# Fitting a nanobody to a HlyU family regulator

How does a protein grip a surface that water already serves well? Our site, on a HlyU family transcriptional regulator from Neptunomonas, offers strands rich in hydroxyls and amides beside an acidic loop. Any polar group a binder covers gives up water and needs something in return.

Here is the target: MSIINILTSLFSTKESREKNYQTEQYKGYVITAQPLSENGQYRINGTVTKDELSHNFIRADQFPSEALCQQETFRKAKLLIDQQGDSLFN

And here is the starting nanobody: EVQLVESGGGVVQPGGSLRLSCAASGFTISHRFMYWYRQAAGIERELIATIISEVLKEYVDSVKGRFTISRDNSENTMYLQMNSLRAEDTGLYYCARRKGLGTDEMYWGQGTLVTVSS

In silico complex, binder last:
Amino acid sequence: MSIINILTSLFSTKESREKNYQTEQYKGYVITAQPLSENGQYRINGTVTKDELSHNFIRADQFPSEALCQQETFRKAKLLIDQQGDSLFN
Amino acid sequence: EVQLVESGGGVVQPGGSLRLSCAASGFTISHRFMYWYRQAAGIERELIATIISEVLKEYVDSVKGRFTISRDNSENTMYLQMNSLRAEDTGLYYCARRKGLGTDEMYWGQGTLVTVSS
């Protein structure tokens, strides 16, 4: 598997759906939502990437559905990007 | 200077386990994509695992469910836990980091040898 294929797989959502990975591009960053299943609920967990750099974030918030958790994960990631930009990778 | 040093290779029977280490210096691994490759005799290096973040990792099908990539950011060290080893897993194992976006150039370690034999 080439480096290009890994990046393509990461940015493609088809296989990510089976592994609870959904992605969204925002201001040159890629956001990957990775809800954590805990006790029948979903906790916010995500990764912001750019230029083979990454920042993982987890929050205390829990939601009854995976889709709602994904939506909130994307929203919080966009706030982080707006507030910190590349400083996320410090 | 970027340096990567692999360790933990050895001889193991089929079905056995090994844990490889990749000690990094010259950069901080906690925010960088990191890779494990392997190379069997007479074959090109094969990418087998990628760590993007603590919770976002990719593996080739031949090692899925048997190998786990991880890292300890406080020790600036990446790991590859290899379980249920098979003869076809024999080879030199390298950790790697891409030098820059849009290039195939990599920083490589010197490799650590894994031999799976009965």
């Amino acid at each position: 598997m080439s480096i290009i294929n890994i990046l393509t797989s990461l940015f493609s959502t088809k296989e990510s759906r089976e592994k609870n990975y959904q992605t969204e591009q925002y201001k040159g960053y890629v956001i990957t939502a990775q809800p954590l299943s805990e006790n029948g609920q979903y906790r916010i967990n995500g990764t912001v990437t750019k230029d083979e750099l990454s920042h993982n974030f987890i929050r205390a918030d829990q939601f009854p559905s995976e889709a709602l958790c994904q939506q909130e994960t994307f929203r919080k990631a966009k706030l982080l990007i707006d507030q910190q930009g590349d400083s996320l990778f410090n | 200077e970027v340096q990567l040093v692999e360790s933990g290779g050895g001889v193991v029977q089929p079905g056995g386990s090994l844990r490889l280490s990749c000690a990094a210096s010259g950069f901080t691994i906690s925010h960088r994509f990191m890779y494990w490759y392997r190379q069997a005799a007479g074959i090109e290096r094969e990418l087998i695992a990628t760590i993007i973040s603590e919770v976002l990792k990719e593996y080739v099908d031949s090692v899925k469910g048997r190998f786990t990539i991880s890292r300890d950011n406080s020790e600036n060290t990446m790991y590859l836990q290899m379980n249920s080893l098979r003869a076809e897993d024999t080879g030199l194992y390298y950790c790697a980091r891409r030098k820059g976006l849009g290039t195939d150039e990599m920083y490589w370690g010197q490799g650590t040898l894994v031999t799976v034999s009965s």

All structures and binding effects here are a prediction model's presumably reasonable guesses; none is measured. Numbering runs sequentially along each chain rather than by an antibody scheme. Every substitution is in the binder, and we compare each variant with the working design, the best so far.

## Arg32Ile and Ile52Phe

In CDR1, Arg32 grazes the target's Glu52, Leu53 and Ser54. In CDR2, Ile52 hydrogen-bonds through its backbone to that serine. Replacing both is predicted to diminish binding sharply, so we keep the start. No reliable pose emerges; lost charge or added bulk could be responsible.

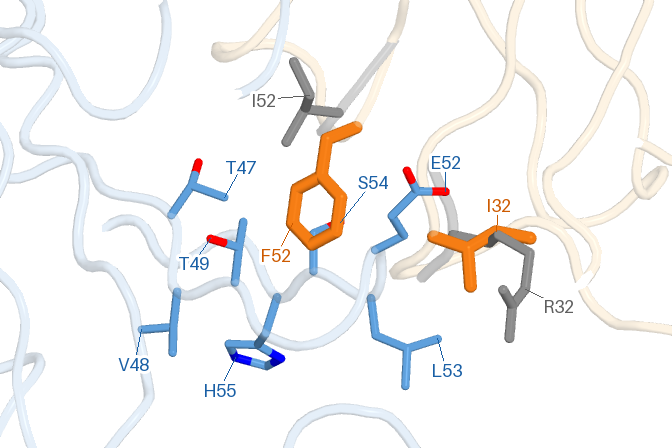
Arg32Ile and Ile52Phe are overlaid on the earlier pose near target Glu52 and Ser54, with old side chains gray, new ones orange and target residues blue. Here and below, any dashes link polar atoms that lie close in one sampled model; the text goes by what most predictions agree on, which may be fewer bonds.

## His31Asn and Val55Asn

The binder's His31 pairs backbones with target Ser54, also bonds to the backbones of Ser54 and Asn90, and rests against Phe89. Binder Val55 meets target Gln34 through packing and a backbone hydrogen bond. Predicted binding hardly changes, and the start stays. Both asparagines preserve their backbone bonds, while new links, from Asn31 to target Phe89 and Arg32 to target Glu52, may offset lost packing.

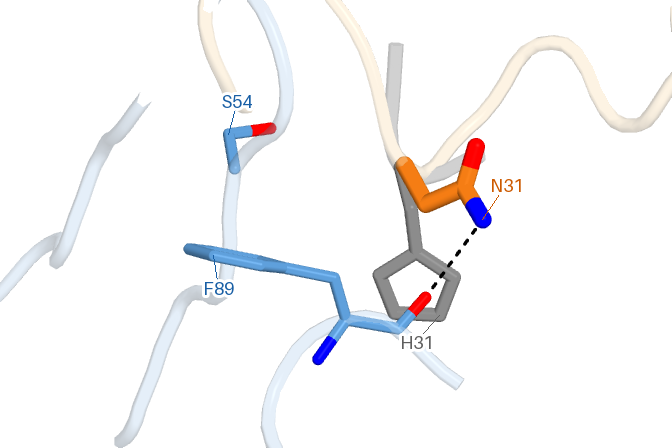
His31Asn appears beside target Ser54 and Phe89, with the old binder overlaid on the new pose.

## Phe33Ile

Phe33, in CDR1, lies against target Thr49 and Glu52, pairing backbones with the latter. With isoleucine, the variant is about as likely to bind, by the model, and is not adopted. Isoleucine keeps the Glu52 contacts and trades Thr49 for target Ile3, suggesting that the ring is dispensable.

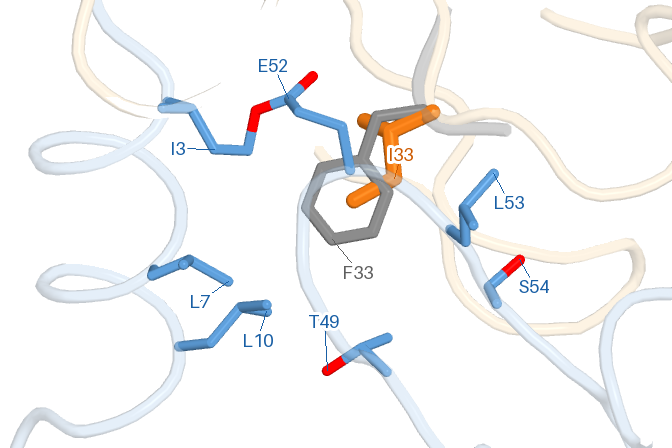
Phe33Ile is shown with target Ile3, Thr49 and Glu52.

## Arg98Lys and Leu101Arg

Now to CDR3, where Arg98 forms a salt bridge with target Glu52 and Leu101 touches target Asp51. Together, these substitutions are predicted to boost binding, and both enter the working design. The pose shifts, Lys98 keeps the bridge, and Arg101 adds one to Asp51. Matching the acidic loop's charge plausibly helps, though we cannot credit either substitution alone.

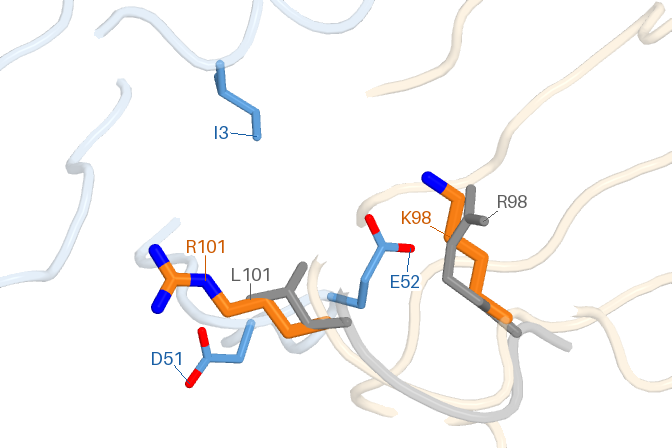
Arg98Lys and Leu101Arg are shown with target Asp51 and Glu52.

## Ser53Asp

Ser53, in CDR2, nestles against target Thr47 and hydrogen-bonds to it. Aspartate makes the nanobody far less likely to bind, by the model, so serine stays. The variant has no dependable placement, perhaps because a carboxylate is costly to strip of water in such close quarters.

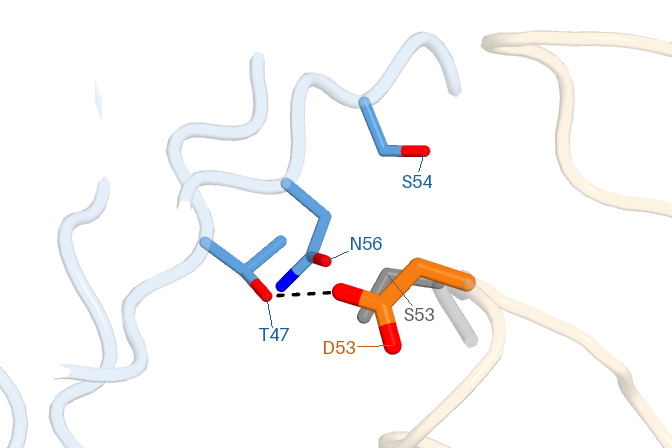
Ser53Asp appears near target Thr47, Ser54 and Asn56.

## His31Thr and Phe33Thr

These CDR1 residues pair backbones with target Ser54 and Glu52, while histidine touches Phe89 and phenylalanine covers Thr49, Glu52 and Leu53. The threonines are predicted to diminish binding greatly and are dropped. No convincing complex forms. Short, polar side chains may supply too little packing to support the backbone pairing.

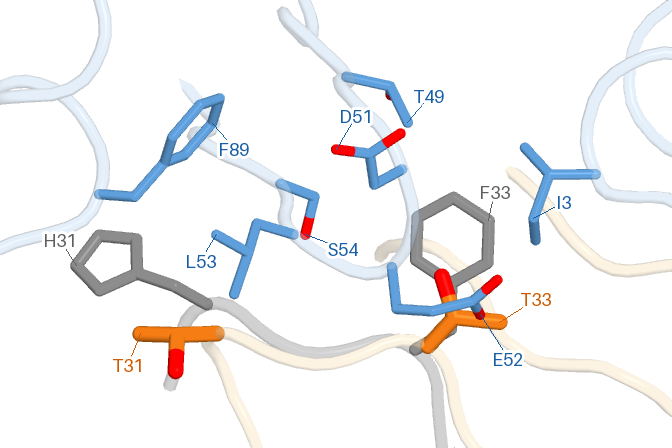
His31Thr and Phe33Thr are drawn with target Glu52, Ser54 and Phe89.

## His31Gln and Leu56Thr

His31 again gives up its place by target Ser54, Phe89 and Asn90. Leu56, in CDR2, spans target Tyr21, Thr32, Gln34 and Thr47. By the model, this variant is much less likely to bind, and we leave it. Its pose is uncertain. Threonine may fall short of leucine's patch, but the glutamine could also be responsible.

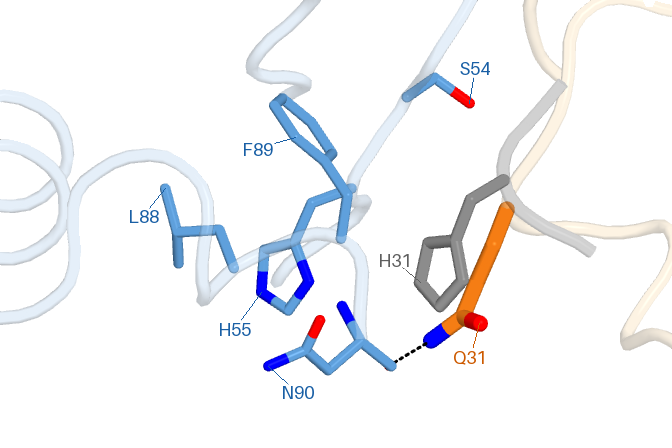
His31Gln is shown near target Ser54, Phe89 and Asn90.

## Ile52Leu

The binder's Ile52 bonds to target Ser54 through its backbone, and leucine simply moves a side-chain branch. That move is predicted to diminish binding severely, so isoleucine remains. With no trustworthy pose, contacts cannot explain it. Perhaps isoleucine's exact shape supports CDR2.

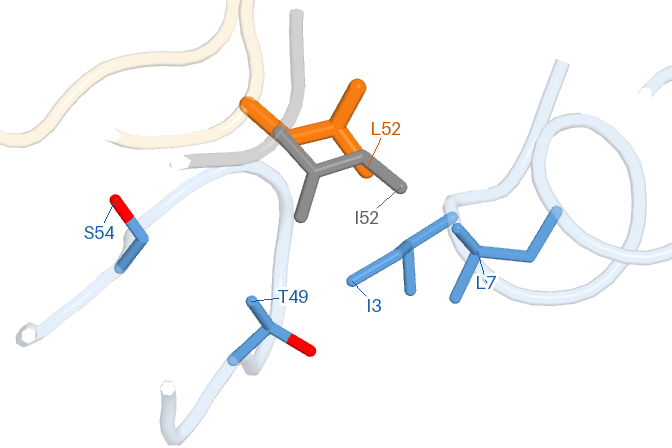
Ile52Leu appears with target Leu7, Thr49 and Ser54.

## Thr50Ile, Ile52Thr and Glu58Ser

Of these CDR2 residues, only Ile52 contacts the target steadily, at Ser54. The variant is far less likely to bind, by the model, and is set aside. It cannot be placed reliably. Losing Ile52 might suffice, although the three effects are entangled.

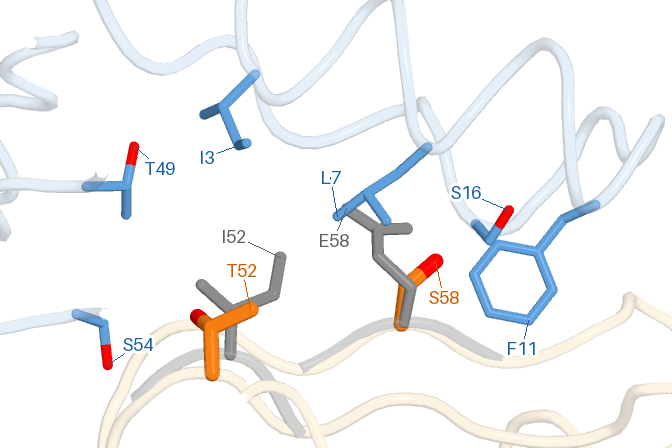
Glu58Ser and Ile52Thr are overlaid on the earlier pose near target Leu7, Phe11 and Ser54.

## Val55Ser

Val55 sits against target Gln34 and Asn45, its backbone bonded to Gln34. Serine is predicted to boost binding and joins the working design. It retains the backbone bond and adds hydrogen bonds to target Gln34 and Asn56. A smaller side chain probably fits more comfortably among these amides, and the hydroxyl may contribute.

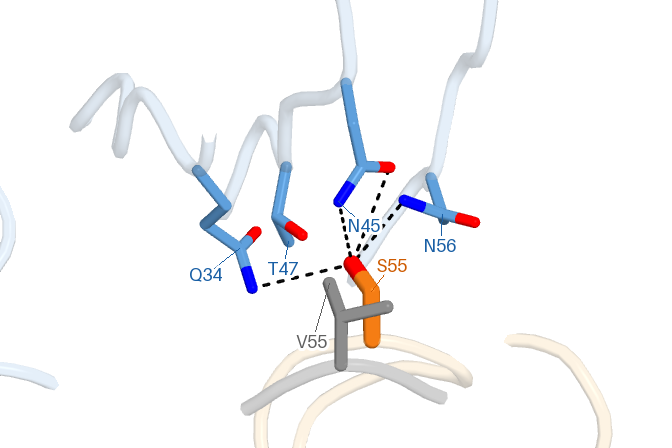
Val55Ser is drawn among target Gln34, Asn45 and Asn56.

## Glu54Asp and Tyr59Phe

In CDR2, Glu54 just brushes target Asn56, and Tyr59 has no lasting partner. These substitutions leave predicted binding essentially level and are not kept. Neither new residue engages the target steadily, as we might expect at the interface's margin.

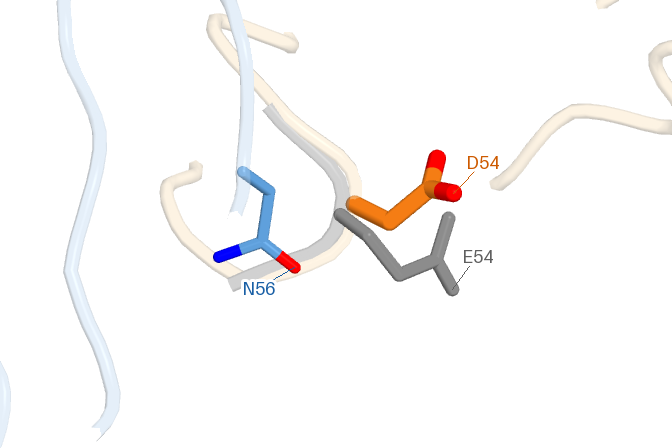
Glu54Asp is shown with target Asn56.

## Ile52Val and Ser53Asn

Ile52 now touches target Leu7 as well as Ser54, while Ser53 holds target Thr47. This pair is predicted to diminish binding steeply and is rejected. Asn53 still bonds to Thr47 but loses the packing, and Val52 makes only glancing contact. The binder's His31, Phe33 and Ser55 also lose contacts, suggesting that a local misfit spreads.

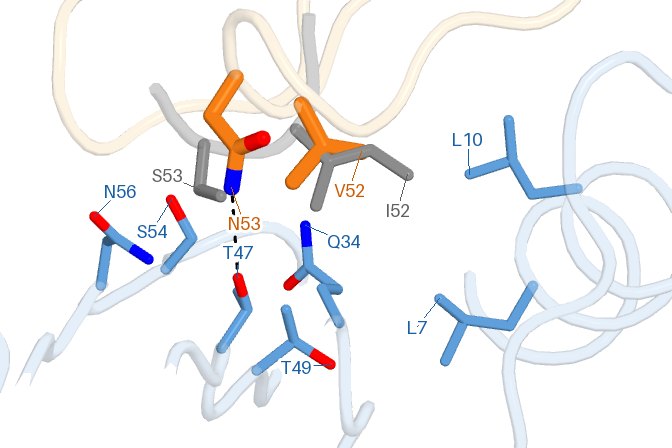
Ile52Val and Ser53Asn appear with target Leu7, Thr47 and Ser54.

## Phe33Leu, Glu58Ile and Lys98Tyr

Here Phe33 contacts target Ile3, Ile6, Thr49, Glu52 and Leu53. Glu58 lies against target Leu7, Leu10 and Phe11, and Lys98 touches target Met1 and bridges to Glu52. By the model, binding is about equally likely, so the working design stands. Leu33 keeps part of the packing, Ile58 meets the same partners, and Tyr98 touches Glu52 without a salt bridge. That bridge seems either dispensable or compensated.

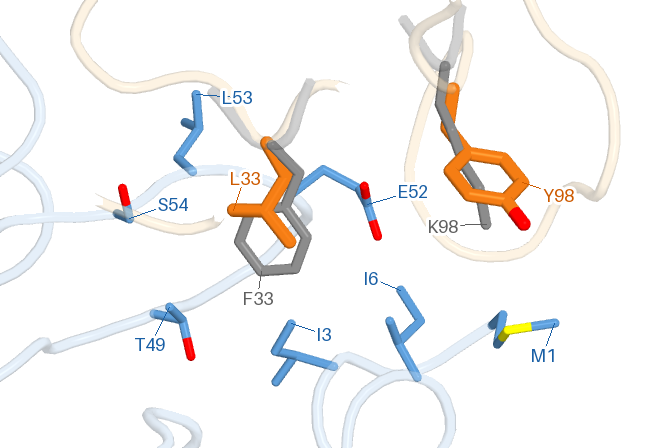
Phe33Leu and Lys98Tyr are drawn with target Met1, Ile3 and Glu52.

## Phe33Asn

Now Phe33 alone changes, from that same seat between target Ile3, Ile6, Thr49, Glu52 and Leu53. Asparagine is predicted to diminish binding strongly and is discarded. It keeps the backbone pairing and even adds a hydrogen bond to Glu52, but loses the other partners. Since isoleucine and leucine are tolerated, nonpolar bulk seems to matter.

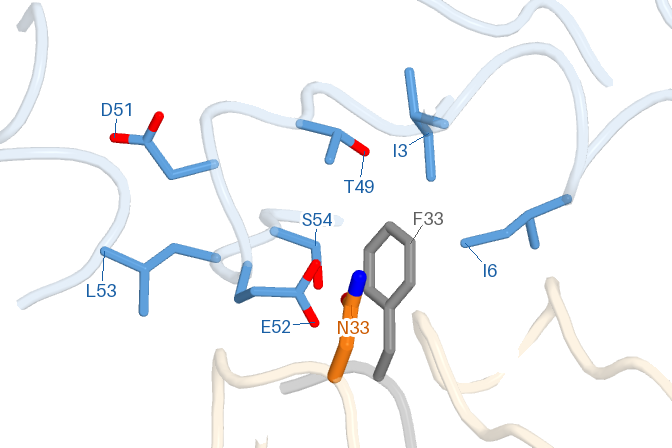
Phe33Asn appears among target Ile3, Ile6, Thr49 and Glu52.

## Ser30Arg, Phe33Ile and Arg101Pro

Ser30, in CDR1, has no regular target contact, Phe33 occupies the seat just described, and Arg101 bridges to target Asp51. This variant is more likely to bind, by the model, and we carry all three forward. Arg30 finds no steady partner, Ile33 keeps only the Glu52 contacts, and Pro101 touches Asp51 without a bridge. These contacts do not explain the gain. Proline might stiffen CDR3, or Arg30 attract the acidic loop from afar.

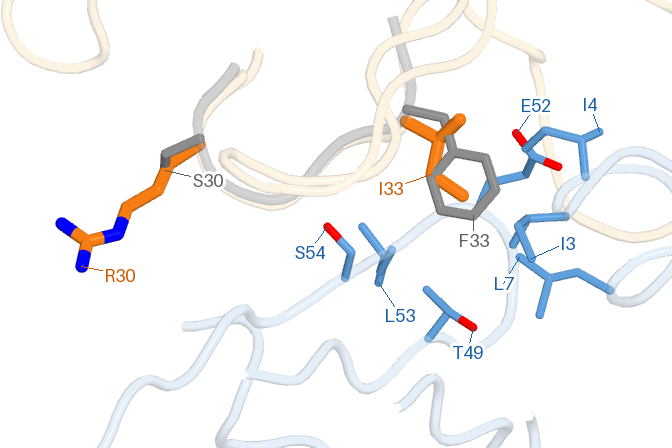
Phe33Ile and Ser30Arg are shown with target Glu52, Leu53 and Ser54.

## Ile33Arg, Ile52His and Glu58Met

The two isoleucines make backbone bonds to target Glu52 and Ser54, respectively, while Glu58 currently lacks a steady partner. The combination is predicted to diminish binding heavily and goes no further. In a shifted pose, Arg33 bridges to target Glu15 and Glu52, and His52 and Met58 gain packing. However, the binder's Ser53 and Leu56 lose packing, so the new contacts may come at the expense of better ones.

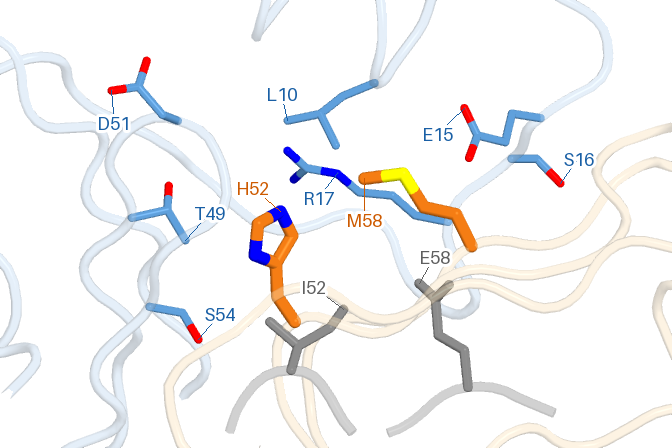
Ile52His and Glu58Met appear with target Glu15, Arg17, Thr49 and Ser54.

## Ile33Val and Glu54Leu

Ile33 leans on target Glu52 and pairs with its backbone, and Glu54 skims target Asn56. By the model, this variant is less likely to bind, so we pass over it. The pose moves, with Val33 keeping those contacts and Leu54 making no steady ones. Valine may be too small, or leucine poorly suited to an exposed spot; the contacts do not settle it.

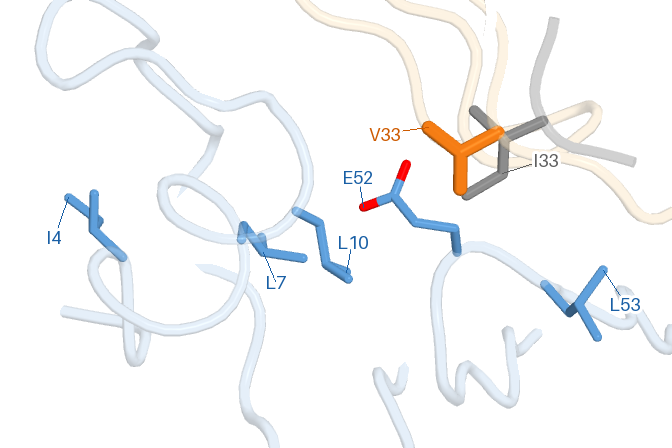
Ile33Val is drawn near target Glu52 and Leu53.

## Arg32Trp

Arg32 only lightly touches target Asp51, Glu52 and Leu53. Tryptophan is predicted to diminish binding drastically, so arginine stays. The ring presses against Glu52 and Leu53, but Lys98 loses its salt bridge and Ser55 its bond to target Asn56. Bulk may disturb the fit, and arginine's charge may help even without close contact.

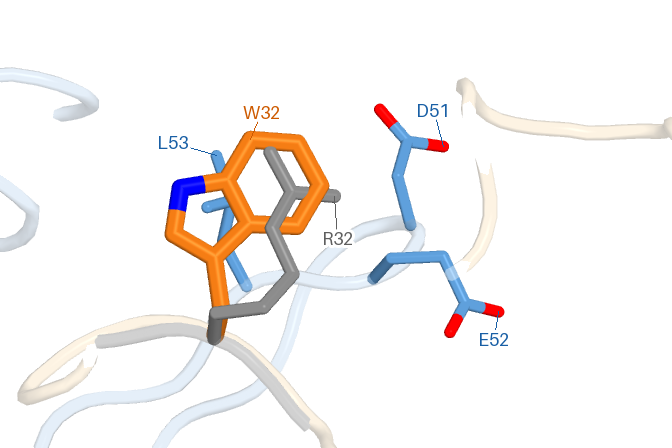
Arg32Trp appears beside target Asp51, Glu52 and Leu53.

## Ser55Ala and Glu58Ile

Ser55 hydrogen-bonds to target Gln34, Asn45 and Asn56, whereas Glu58 has no consistent contact. Predicted binding holds roughly steady, and the working design is retained. The pose shifts: Ala55 rests on Gln34, Ile58 reaches target Leu10, and Leu56 loses some packing. Either smallness matters more than the hydroxyl, or Ile58 compensates.

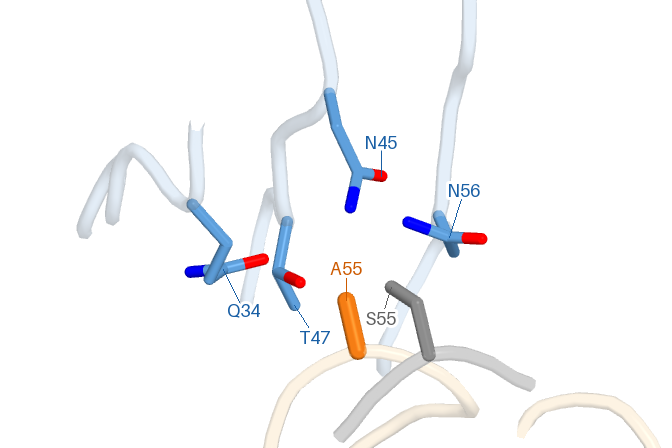
Ser55Ala is shown among target Gln34, Asn45 and Asn56.

## Ser30Arg, Phe33Ile, Val55Ser, Arg98Lys and Leu101Pro

The best design overall carries these five substitutions. By the model, it is far more likely to bind than the start, and its interface is confidently predicted.

Its sequence is: EVQLVESGGGVVQPGGSLRLSCAASGFTIRHRIMYWYRQAAGIERELIATIISESLKEYVDSVKGRFTISRDNSENTMYLQMNSLRAEDTGLYYCARKKGPGTDEMYWGQGTLVTVSS

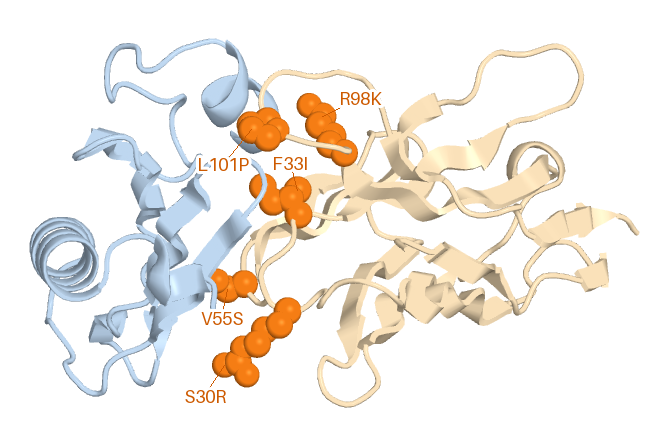
The whole complex shows the target in pale blue, the binder in pale orange, and side chains that differ from the start as orange spheres.

So what does this target want? In CDR1, the predictions favor backbone pairing from binder positions 31 and 33 to target Ser54 and Glu52. Histidine suits 31, with asparagine apparently tolerated, and 33 calls for a sizable nonpolar side chain such as isoleucine, leucine or phenylalanine.

In CDR2, they favor Ile52, Ser53 against target Thr47, a small residue at 55 among the amides, and probably Leu56 for packing. Toward the acidic loop, the favored design offers a hydrogen bond from Tyr35 and positive charge from Arg32 and Lys98, though neither CDR3 salt bridge appears indispensable.

The predictions argue against reshaping Ile52, or placing aspartate at 53, tryptophan at 32 or a polar residue at 33. Even on this polar surface, an added hydrogen bond or salt bridge seems useful only when the surrounding fit survives.